Designing a helical minibinder against a Paenibacillus carrier domain-containing protein

The chemical problem at this site is to cover an oily patch that is ringed with negative charge. The target, a carrier domain-containing protein from Paenibacillus, presents a face of strands bearing methionine, phenylalanine, leucine and alanine, with glutamates and aspartates around them and in the adjoining loops. All structures and binding effects here are computed estimates that only experiment could confirm.

The target sequence is: MMDSKIFEIIKDVVNSYLLELDQVVVIESEVIYGNNKIEYALSSDEYMASISILQNLTYDFFVLDIESETAIVSKTEQFKEIDELFCDLKVDIASFANFKK

The starting binder is: SRRRRRRSRRRARFIKRLARIFARLLEEVEEVEEEEEEDEEEEEELLRILRKILWLLGVILERYLNWVSQ

The predicted pose of the binder on its target:
């Protein structure tokens, strides 16, 4: 079990990856809830996203289309290894950054 | 500058729209919670989605309100 270091590693991955994407995405919130989870709110002009990662590597990704008030992505996955989670995380952030109307 | 004023007006309209959506969804959540349960799993999934939307909208609205109050 990776206790206190896992959330700092996740923060490094998220922030480093956003730099690679030329920052079209804004981090509206980044909160660590004790030793339980880290949660992000991301925004663009027309969309918002929620990312939630629990200590047991449960990963939740949710995208709101603000104009239609609908969830256009809602997925929850459990990963055995954090590197697998990071692969999904990067794909999902990149996908969110490319949502346009 | 002119560019800054345009961004400020656009953001103000955006925040006002989010506040309207937030208030309407709060009412919807309360209505769902007050109704008798017919399908517990479907009701829980609907509430989960609505609460996620409310949380996301609340993040932006709270930052705006804190900024104004400083």
């Amino acid at each position: 079990m990776m206790d206190s270091k896992i959330f700092e590693i996740i923060k490094d991955v998220v922030n480093s990856y956003l730099l690679e994407l030329d920052q079209v995405v804004v981090i509206e919130s980044e909160v660590i809830y004790g030793n339980n989870k880290i949660e992000y709110a991301l925004s663009s002009d027309e969309y918002m996203a929620s990312i939630s990662i629990l200590q047991n590597l449960t990963y939740d990704f949710f995208v709101l289309d603000i104009e239609s008030e609908t969830a256009i992505v809602s997925k929850t996955e459990q990963f055995k290894e954090i590197d697998e989670l990071f692969c999904d995380l990067k794909v999902d952030i990149a996908s969110f950054a490319n949502f346009k109307k | 500058s002119r560019r800054r004023r345009r961004r400020s007006r656009r953001r103000a309209r955006f925040i006002k729209r989010l506040a309207r959506i937030f208030a309407r969804l709060l009412e919807e959540v309360e209505e769902v919670e007050e109704e008798e349960e017919e399908d517990e799993e479907e009701e829980e999934e609907l509430l989960r989605i609505l609460r996620k939307i409310l949380w996301l909208l609340g993040v932006i609205l709270e930052r705006y309100l804190n900024w104004v109050s400083q």

The binder meets the target with two helices. Helix 1 runs past the target's Ile66 and Glu69, while helix 2 lies across the strands, over Ala41, Met48 and Phe62. Each round changes only the binder and is compared with the baseline, the best design up to that point.

Round 1. With Leu57Trp, the predicted hold of the binder on the target loosens. Leu57, on helix 2, only grazes the target's Met48 and Leu64, and the tryptophan variant cannot be placed reliably on the target. A light contact need not mean spare room, and the indole may simply be too large here.

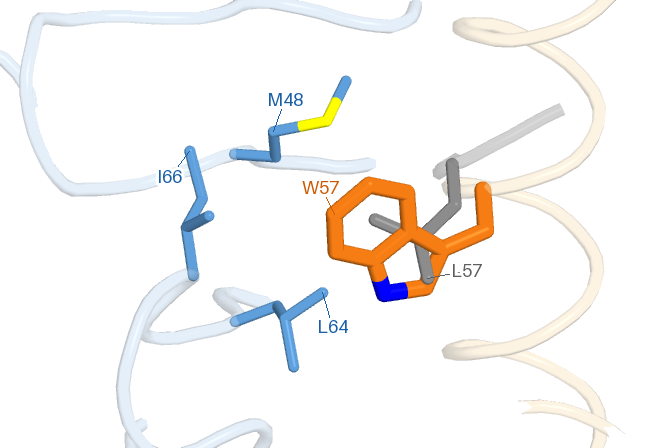
Leu57Trp is shown near target Met48, Leu64 and Ile66, with the old side chain gray, the new one orange and the target's residues blue. Here and below, any dashes link polar atoms that lie close in one sampled model; only those that persist from model to model count as bonds in the text.

Round 2. Against the target, Leu56Glu with Arg63Lys makes for a far worse predicted binder. Both sit on helix 2, where Leu56 nestles among the target's Ala41, Met48, Ala49, Ser50 and Phe62, and Arg63 grips target Glu28 by a salt bridge and a backbone hydrogen bond. The variant has no dependable binding position. Burying a carboxylate in a largely nonpolar patch is probably costly, but lysine also has fewer hydrogen-bond donors than arginine, and the two effects cannot be separated.

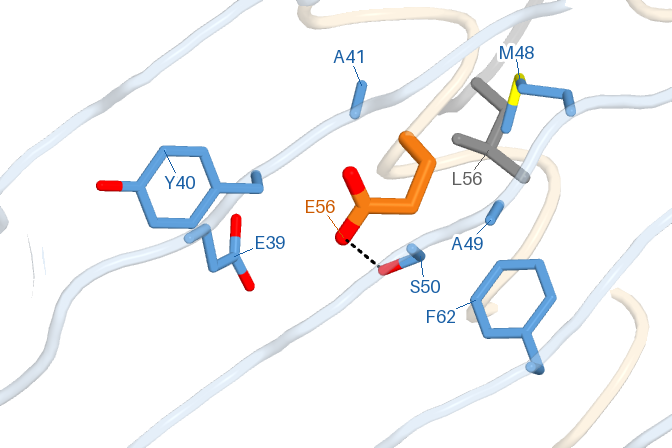
Leu56Glu is shown with target Ala41, Met48, Ala49, Ser50 and Phe62.

Round 3. Per the model, binding after Arg24Ala moves downward from the baseline. Arg24, on helix 1, forms a salt bridge with target Glu69. Alanine offers neither the reach nor the charge, and the binder's placement becomes uncertain, which suggests that this pair helps position the helix.

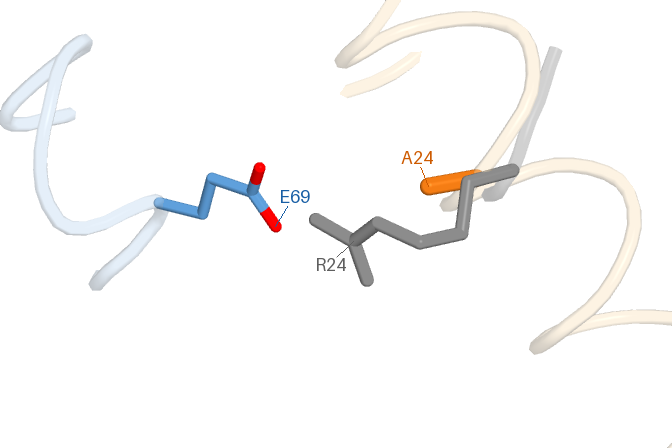
Arg24Ala is shown with target Glu69.

Round 4. Arg17Met seems to diminish predicted affinity. Arg17, on helix 1, only brushes the target's Ile66 and Glu67, yet the model finds no convincing arrangement once it is methionine. Such faint contacts explain little, though losing a positive charge beside an acidic loop may matter.

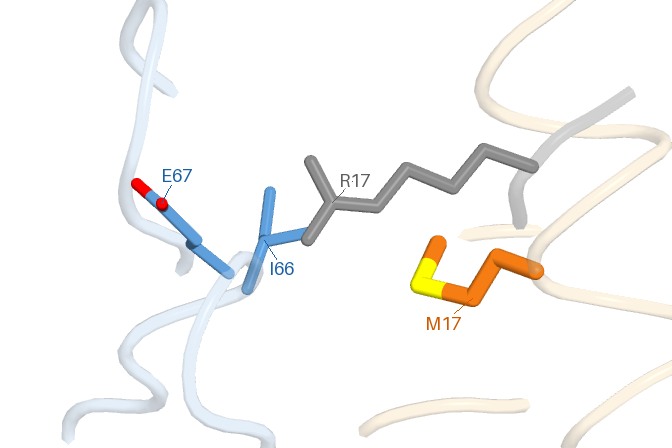
Arg17Met, with the variant laid onto the earlier design's pose, is shown by target Ile66 and Glu67.

Round 5. With Lys52Asn, the predicted hold tightens greatly. On helix 2, Lys52 forms a salt bridge with target Asp60 and rests against target Phe62; asparagine keeps the Phe62 contact and gives up the bridge. Binder Arg10 now reaches the target's Ser43, Ser44 and Asp45, while binder Leu56 loses touch with target Ala49. A shorter, still polar side chain may let the whole binder seat better. This design becomes the baseline.

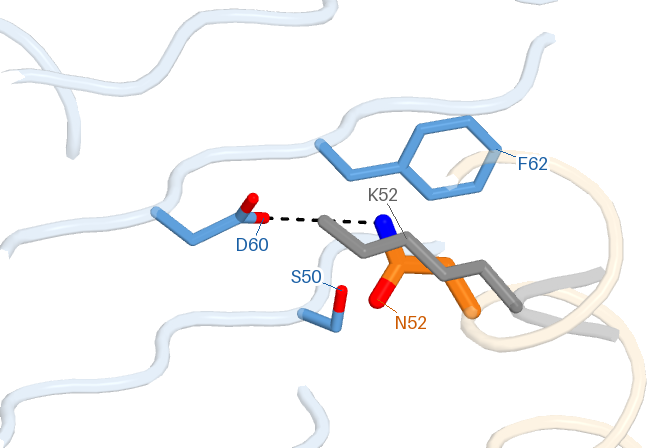
Lys52Asn is shown with target Ser50, Asp60 and Phe62.

Round 6. Against the target, Arg24Glu with Glu45Tyr makes for a worse predicted binder. Arg24 loses its salt bridge and backbone hydrogen bond to target Glu69, and the new glutamate puts like charges close together. On helix 2, Tyr45 only skims target Ser74, to which Glu45 donates no charge pairing but holds a hydrogen bond. Binder Arg48 also lets go of Ser74, although binder Trp55 gains a hydrogen bond to target Tyr33. Repulsion would fit round 3, but either change could contribute.

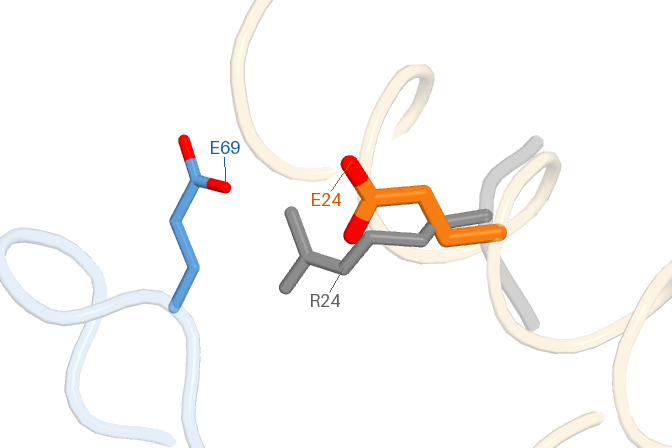
Arg24Glu is shown with target Glu69.

Round 7. Per the model, binding after Phe14His moves neither up nor down to any clear degree. Phe14, on helix 1, lies against the target's Asp45, Met48 and Ile66. Histidine keeps the last two contacts and adds a hydrogen bond to the backbone of target Ser44, while binder Arg10 loses its bond to target Ser43. Another flat ring apparently serves about as well, and the baseline keeps phenylalanine.

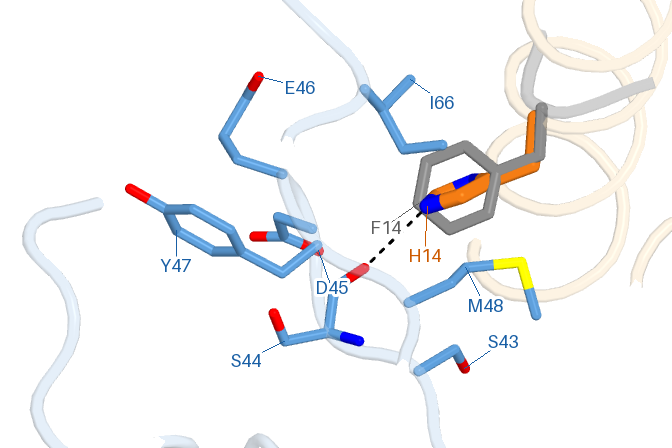
Phe14His is shown with the target's Ser43 to Met48 stretch and Ile66.

Round 8. Arg48Ile seems to leave predicted affinity essentially intact. Arg48, on helix 2, hydrogen-bonds to the target's Ser74 and Thr76, whereas isoleucine just reaches Ser74, and binder Glu45 loses its own bond to that serine. These peripheral bonds may be worth little because water can replace them. The change is not kept.

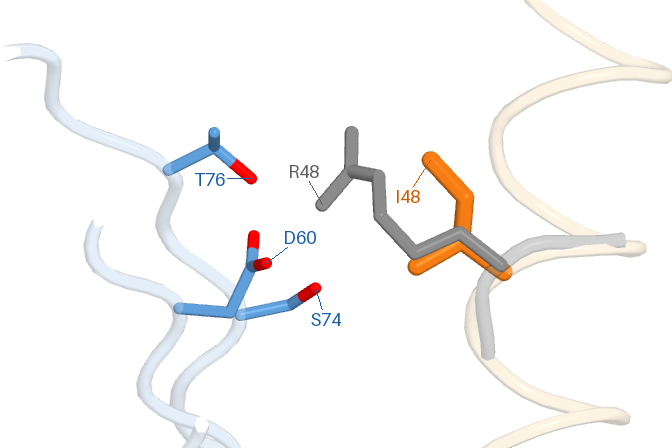
Arg48Ile is shown with target Asp60, Ser74 and Thr76.

Round 9. With Arg17Glu and Leu56Ala, the predicted hold loosens sharply. In this baseline, Arg17 lies along the target's Ile66 and Glu69 and forms a salt bridge with the latter, while Leu56 covers the target's Ala41, Met48, Ser50 and Phe62. The variant's position on the target is unresolved. Charge reversal beside an acid and a hollow in the central packing are both plausible causes, and neither is isolated.

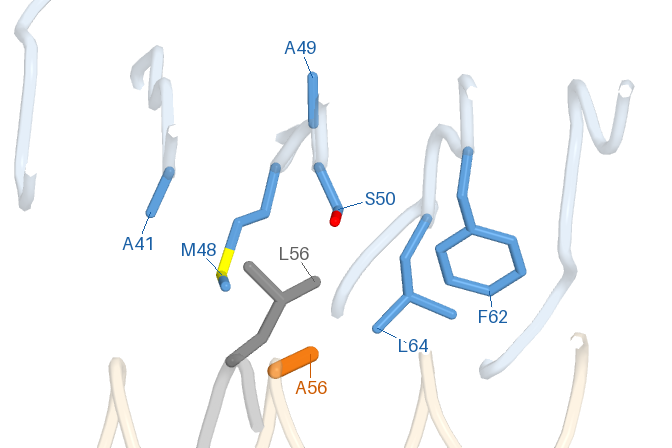
Leu56Ala is shown with target Ala41, Met48, Ser50, Phe62 and Leu64.

Round 10. Against the target, Arg3Phe with Val59Arg makes for a better predicted binder. Position 3, early in helix 1, has no lasting target contact with either residue. On helix 2, Arg59 keeps valine's contacts with the target's Ser29 and Ala41 but drops the one with Glu28, and forms no salt bridge. Binder Trp55 gains hydrogen bonds to the target's Tyr33 and Glu39, and binder Leu56 regains target Ala49, while binder Ile53 leaves target Leu64. Helix 2 may be better seated, though neither change can take the credit alone. Both enter the baseline.

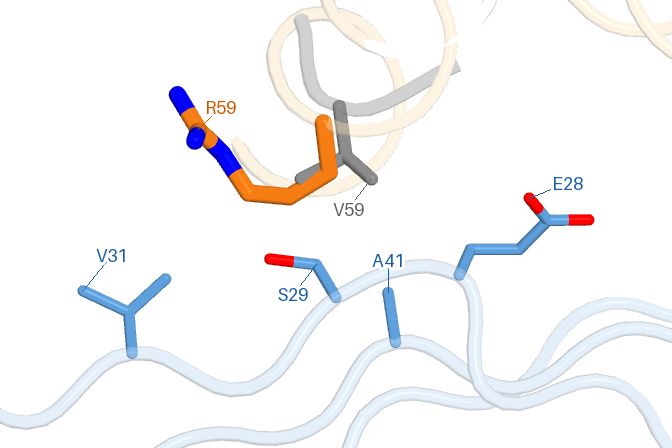
Val59Arg is shown with target Glu28, Ser29, Val31 and Ala41.

Round 11. Per the model, binding after Ile21Met stays about level with the baseline. Ile21, on helix 1, touches the target's Leu64 and Glu69, and methionine extends this to Ile66. Binder Arg20 picks up target Glu69 and binder Ile53 returns to target Leu64, but binder Leu18 loses Ile66. The packing appears to be redistributed rather than improved, so isoleucine stays.

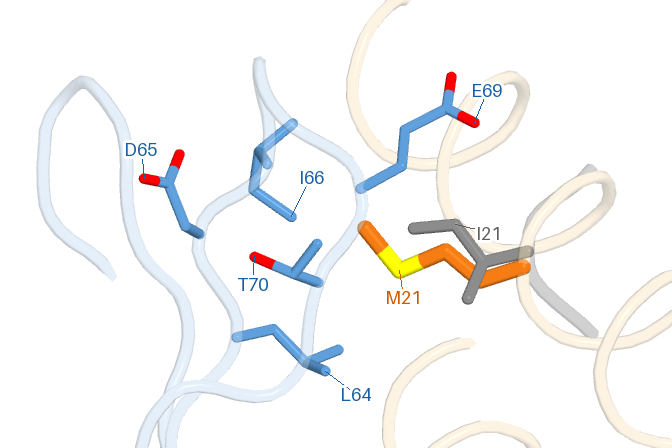
Ile21Met is shown with target Leu64, Ile66 and Glu69.

Round 12. Asn52Leu seems to diminish predicted affinity severely. In this baseline, Asn52 hydrogen-bonds to target Asp60 as well as touching target Phe62. Leucine is similar in size but cannot make that bond, and the model no longer settles on a complex. Taken with round 5, this suggests that the position needs to be both compact and polar.

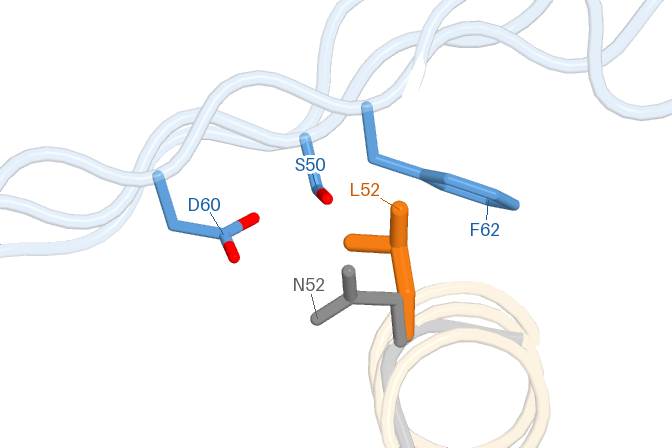
Asn52Leu, with the variant laid onto the earlier design's pose, is shown by target Ser50, Asp60 and Phe62.

Round 13. With Trp67Lys, the predicted hold loosens greatly. Neither residue, near the end of helix 2, keeps up any contact with the target. Even so, binder Arg10 stops resting on the target's Ser44 and Asp45, and binder Arg63 loses its salt bridge to target Glu28. Direct contacts do not explain this; the tryptophan may support the binder's own fold.

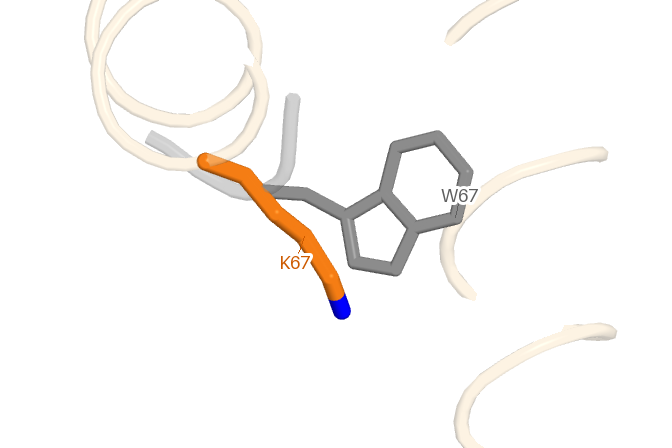
Trp67Lys is shown with no target residue close enough to draw.

Round 14. Against the target, Leu18Met with Ile53Leu makes for a far worse predicted binder. On helix 1, Met18 loses leucine's contact with target Ile66. On helix 2, Leu53 keeps target Phe62 and adds Leu64. Binder Phe14 and Ile49 also gain nonpolar contacts, but binder Arg10 and Arg63 both lose their salt bridges to target Glu28, and binder Arg48 its bond to target Ser74. Together these mild-looking swaps may shift the helices enough to break the polar contacts at the rim.

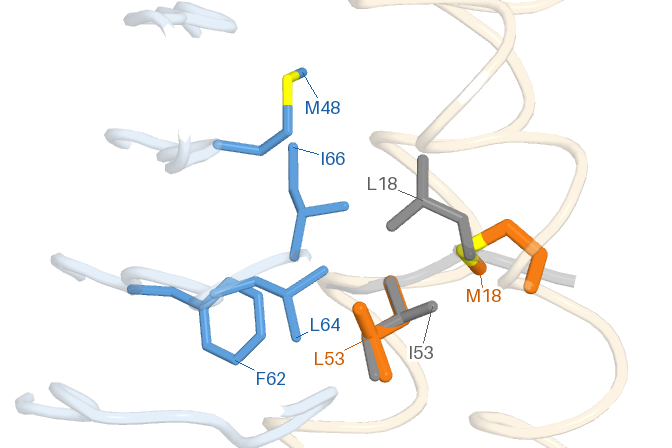
Ile53Leu and Leu18Met are shown with target Met48, Phe62, Leu64 and Ile66.

Round 15. Per the model, binding after Arg10Ile moves upward. Arg10, on helix 1, forms salt bridges with the target's Glu28 and Asp45 and hydrogen bonds with Ser43 and the Ser44 backbone, whereas isoleucine merely leans on Asp45. However, binder Arg7, one turn away, takes over both bridges and the Ser43 bond. Binder Arg48 loses its bond to target Ser74. The two arginines may have been competing for one acidic spot, which Arg7 can serve with less crowding. Ile10 joins the baseline.

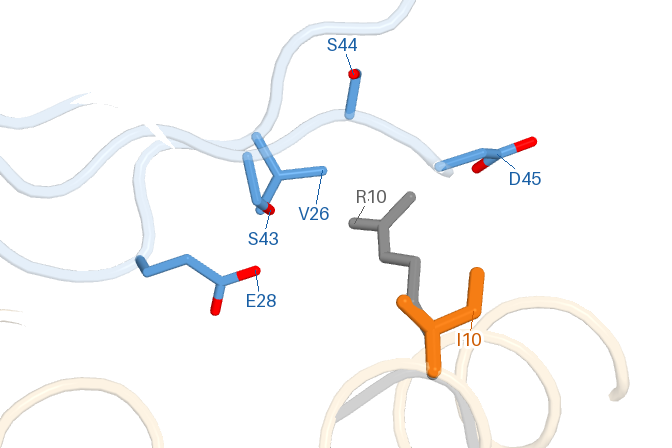
Arg10Ile is shown with target Val26, Glu28, Ser43, Ser44 and Asp45.

Round 16. Ile60Leu seems to diminish predicted affinity by a wide margin. Ile60, on helix 2, fits against the target's Glu28 and Met48, and the leucine variant cannot be docked with any certainty. Since the two residues match in size and differ in branching, shape is the likely cause.

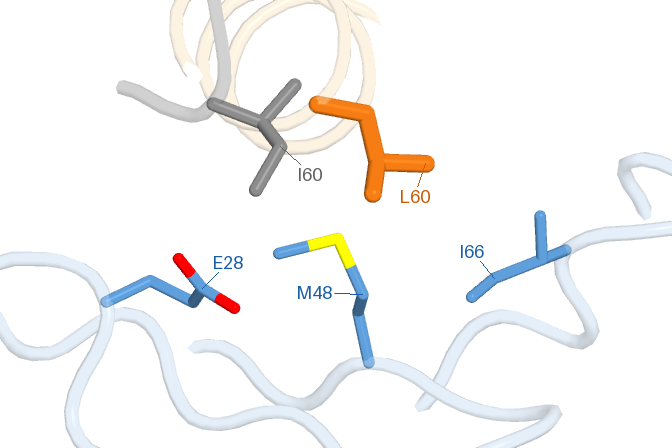
Ile60Leu is shown with target Glu28, Met48 and Ile66.

Round 17. With Phe14Arg, the predicted hold loosens sharply. Phe14 lies against the target's Asp45, Glu46, Met48 and Ile66. Arginine keeps the latter two and hydrogen-bonds to the backbone of the target's Ser44 and Asp45. Helix 2 gains a few contacts, but binder Arg6 loses its bridge to target Asp45, and binder Arg7 its links to the target's Glu28 and Ser43. Because histidine is tolerated, the trouble is probably a long, charged side chain disturbing the neighbouring arginines, rather than polarity itself.

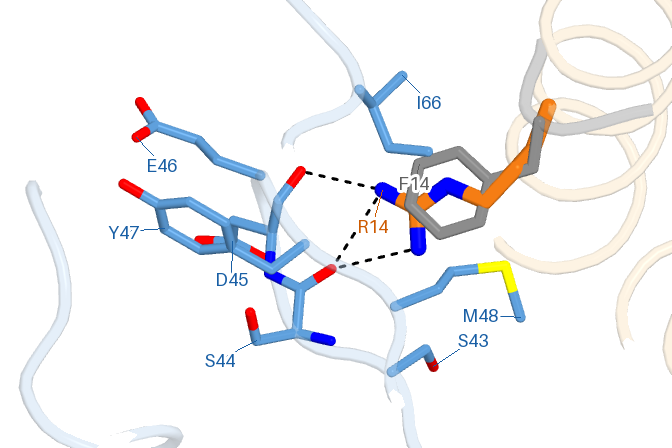
Phe14Arg is shown with the target's Ser43 to Met48 stretch and Ile66.

The best design overall is the one from round 15, which carries Arg3Phe, Arg10Ile, Lys52Asn and Val59Arg. It is predicted to bind far better than the starting design, and its interface is modelled with confidence.

Its sequence is: SRFRRRRSRIRARFIKRLARIFARLLEEVEEVEEEEEEDEEEEEELLRILRNILWLLGRILERYLNWVSQ

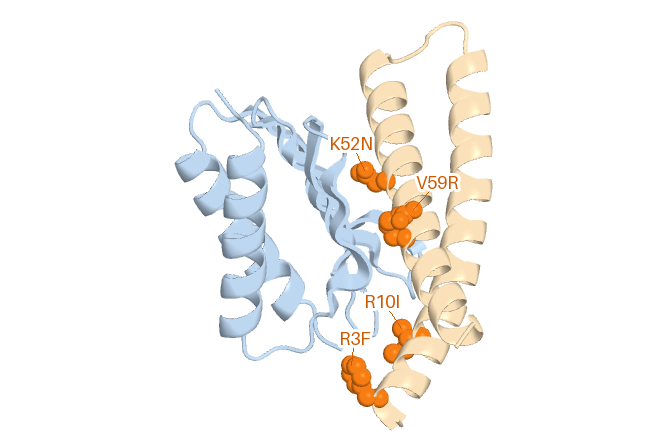
The whole final complex is shown with the target pale blue, the binder pale orange and the side chains that differ from the start as orange spheres.

For this target, the predictions favor a closely fitted nonpolar centre. Binder Leu56 covers the patch formed by the target's Ala41, Met48 and Phe62, supported by Ile53 and by Ile60, where even leucine fares badly. Leu56 and Ile53 are altered only in paired changes, so their individual importance is inferred. On helix 1, a flat ring suits position 14, against the target's Met48 and Ile66, and either isoleucine or methionine suits position 21. At the edge of the centre, the predictions favor a short polar asparagine at binder position 52, beside target Asp60, with binder Trp55 bonding to the target's Tyr33 and Glu39.

Around the rim, the predictions favor well-placed arginines: binder Arg17 and Arg24 toward target Glu69, Arg7 toward the target's Glu28 and Asp45, and Arg63 toward Glu28. More positive charge is not always helpful, since arginine fares worse than isoleucine at binder position 10 and far worse than phenylalanine at 14, while Arg48 appears replaceable. The predictions argue against acids facing target Glu69 or the central patch, tryptophan at binder position 57, and lysine or leucine at 52. They also favor keeping binder Trp67, even though it has no steady contact with the target.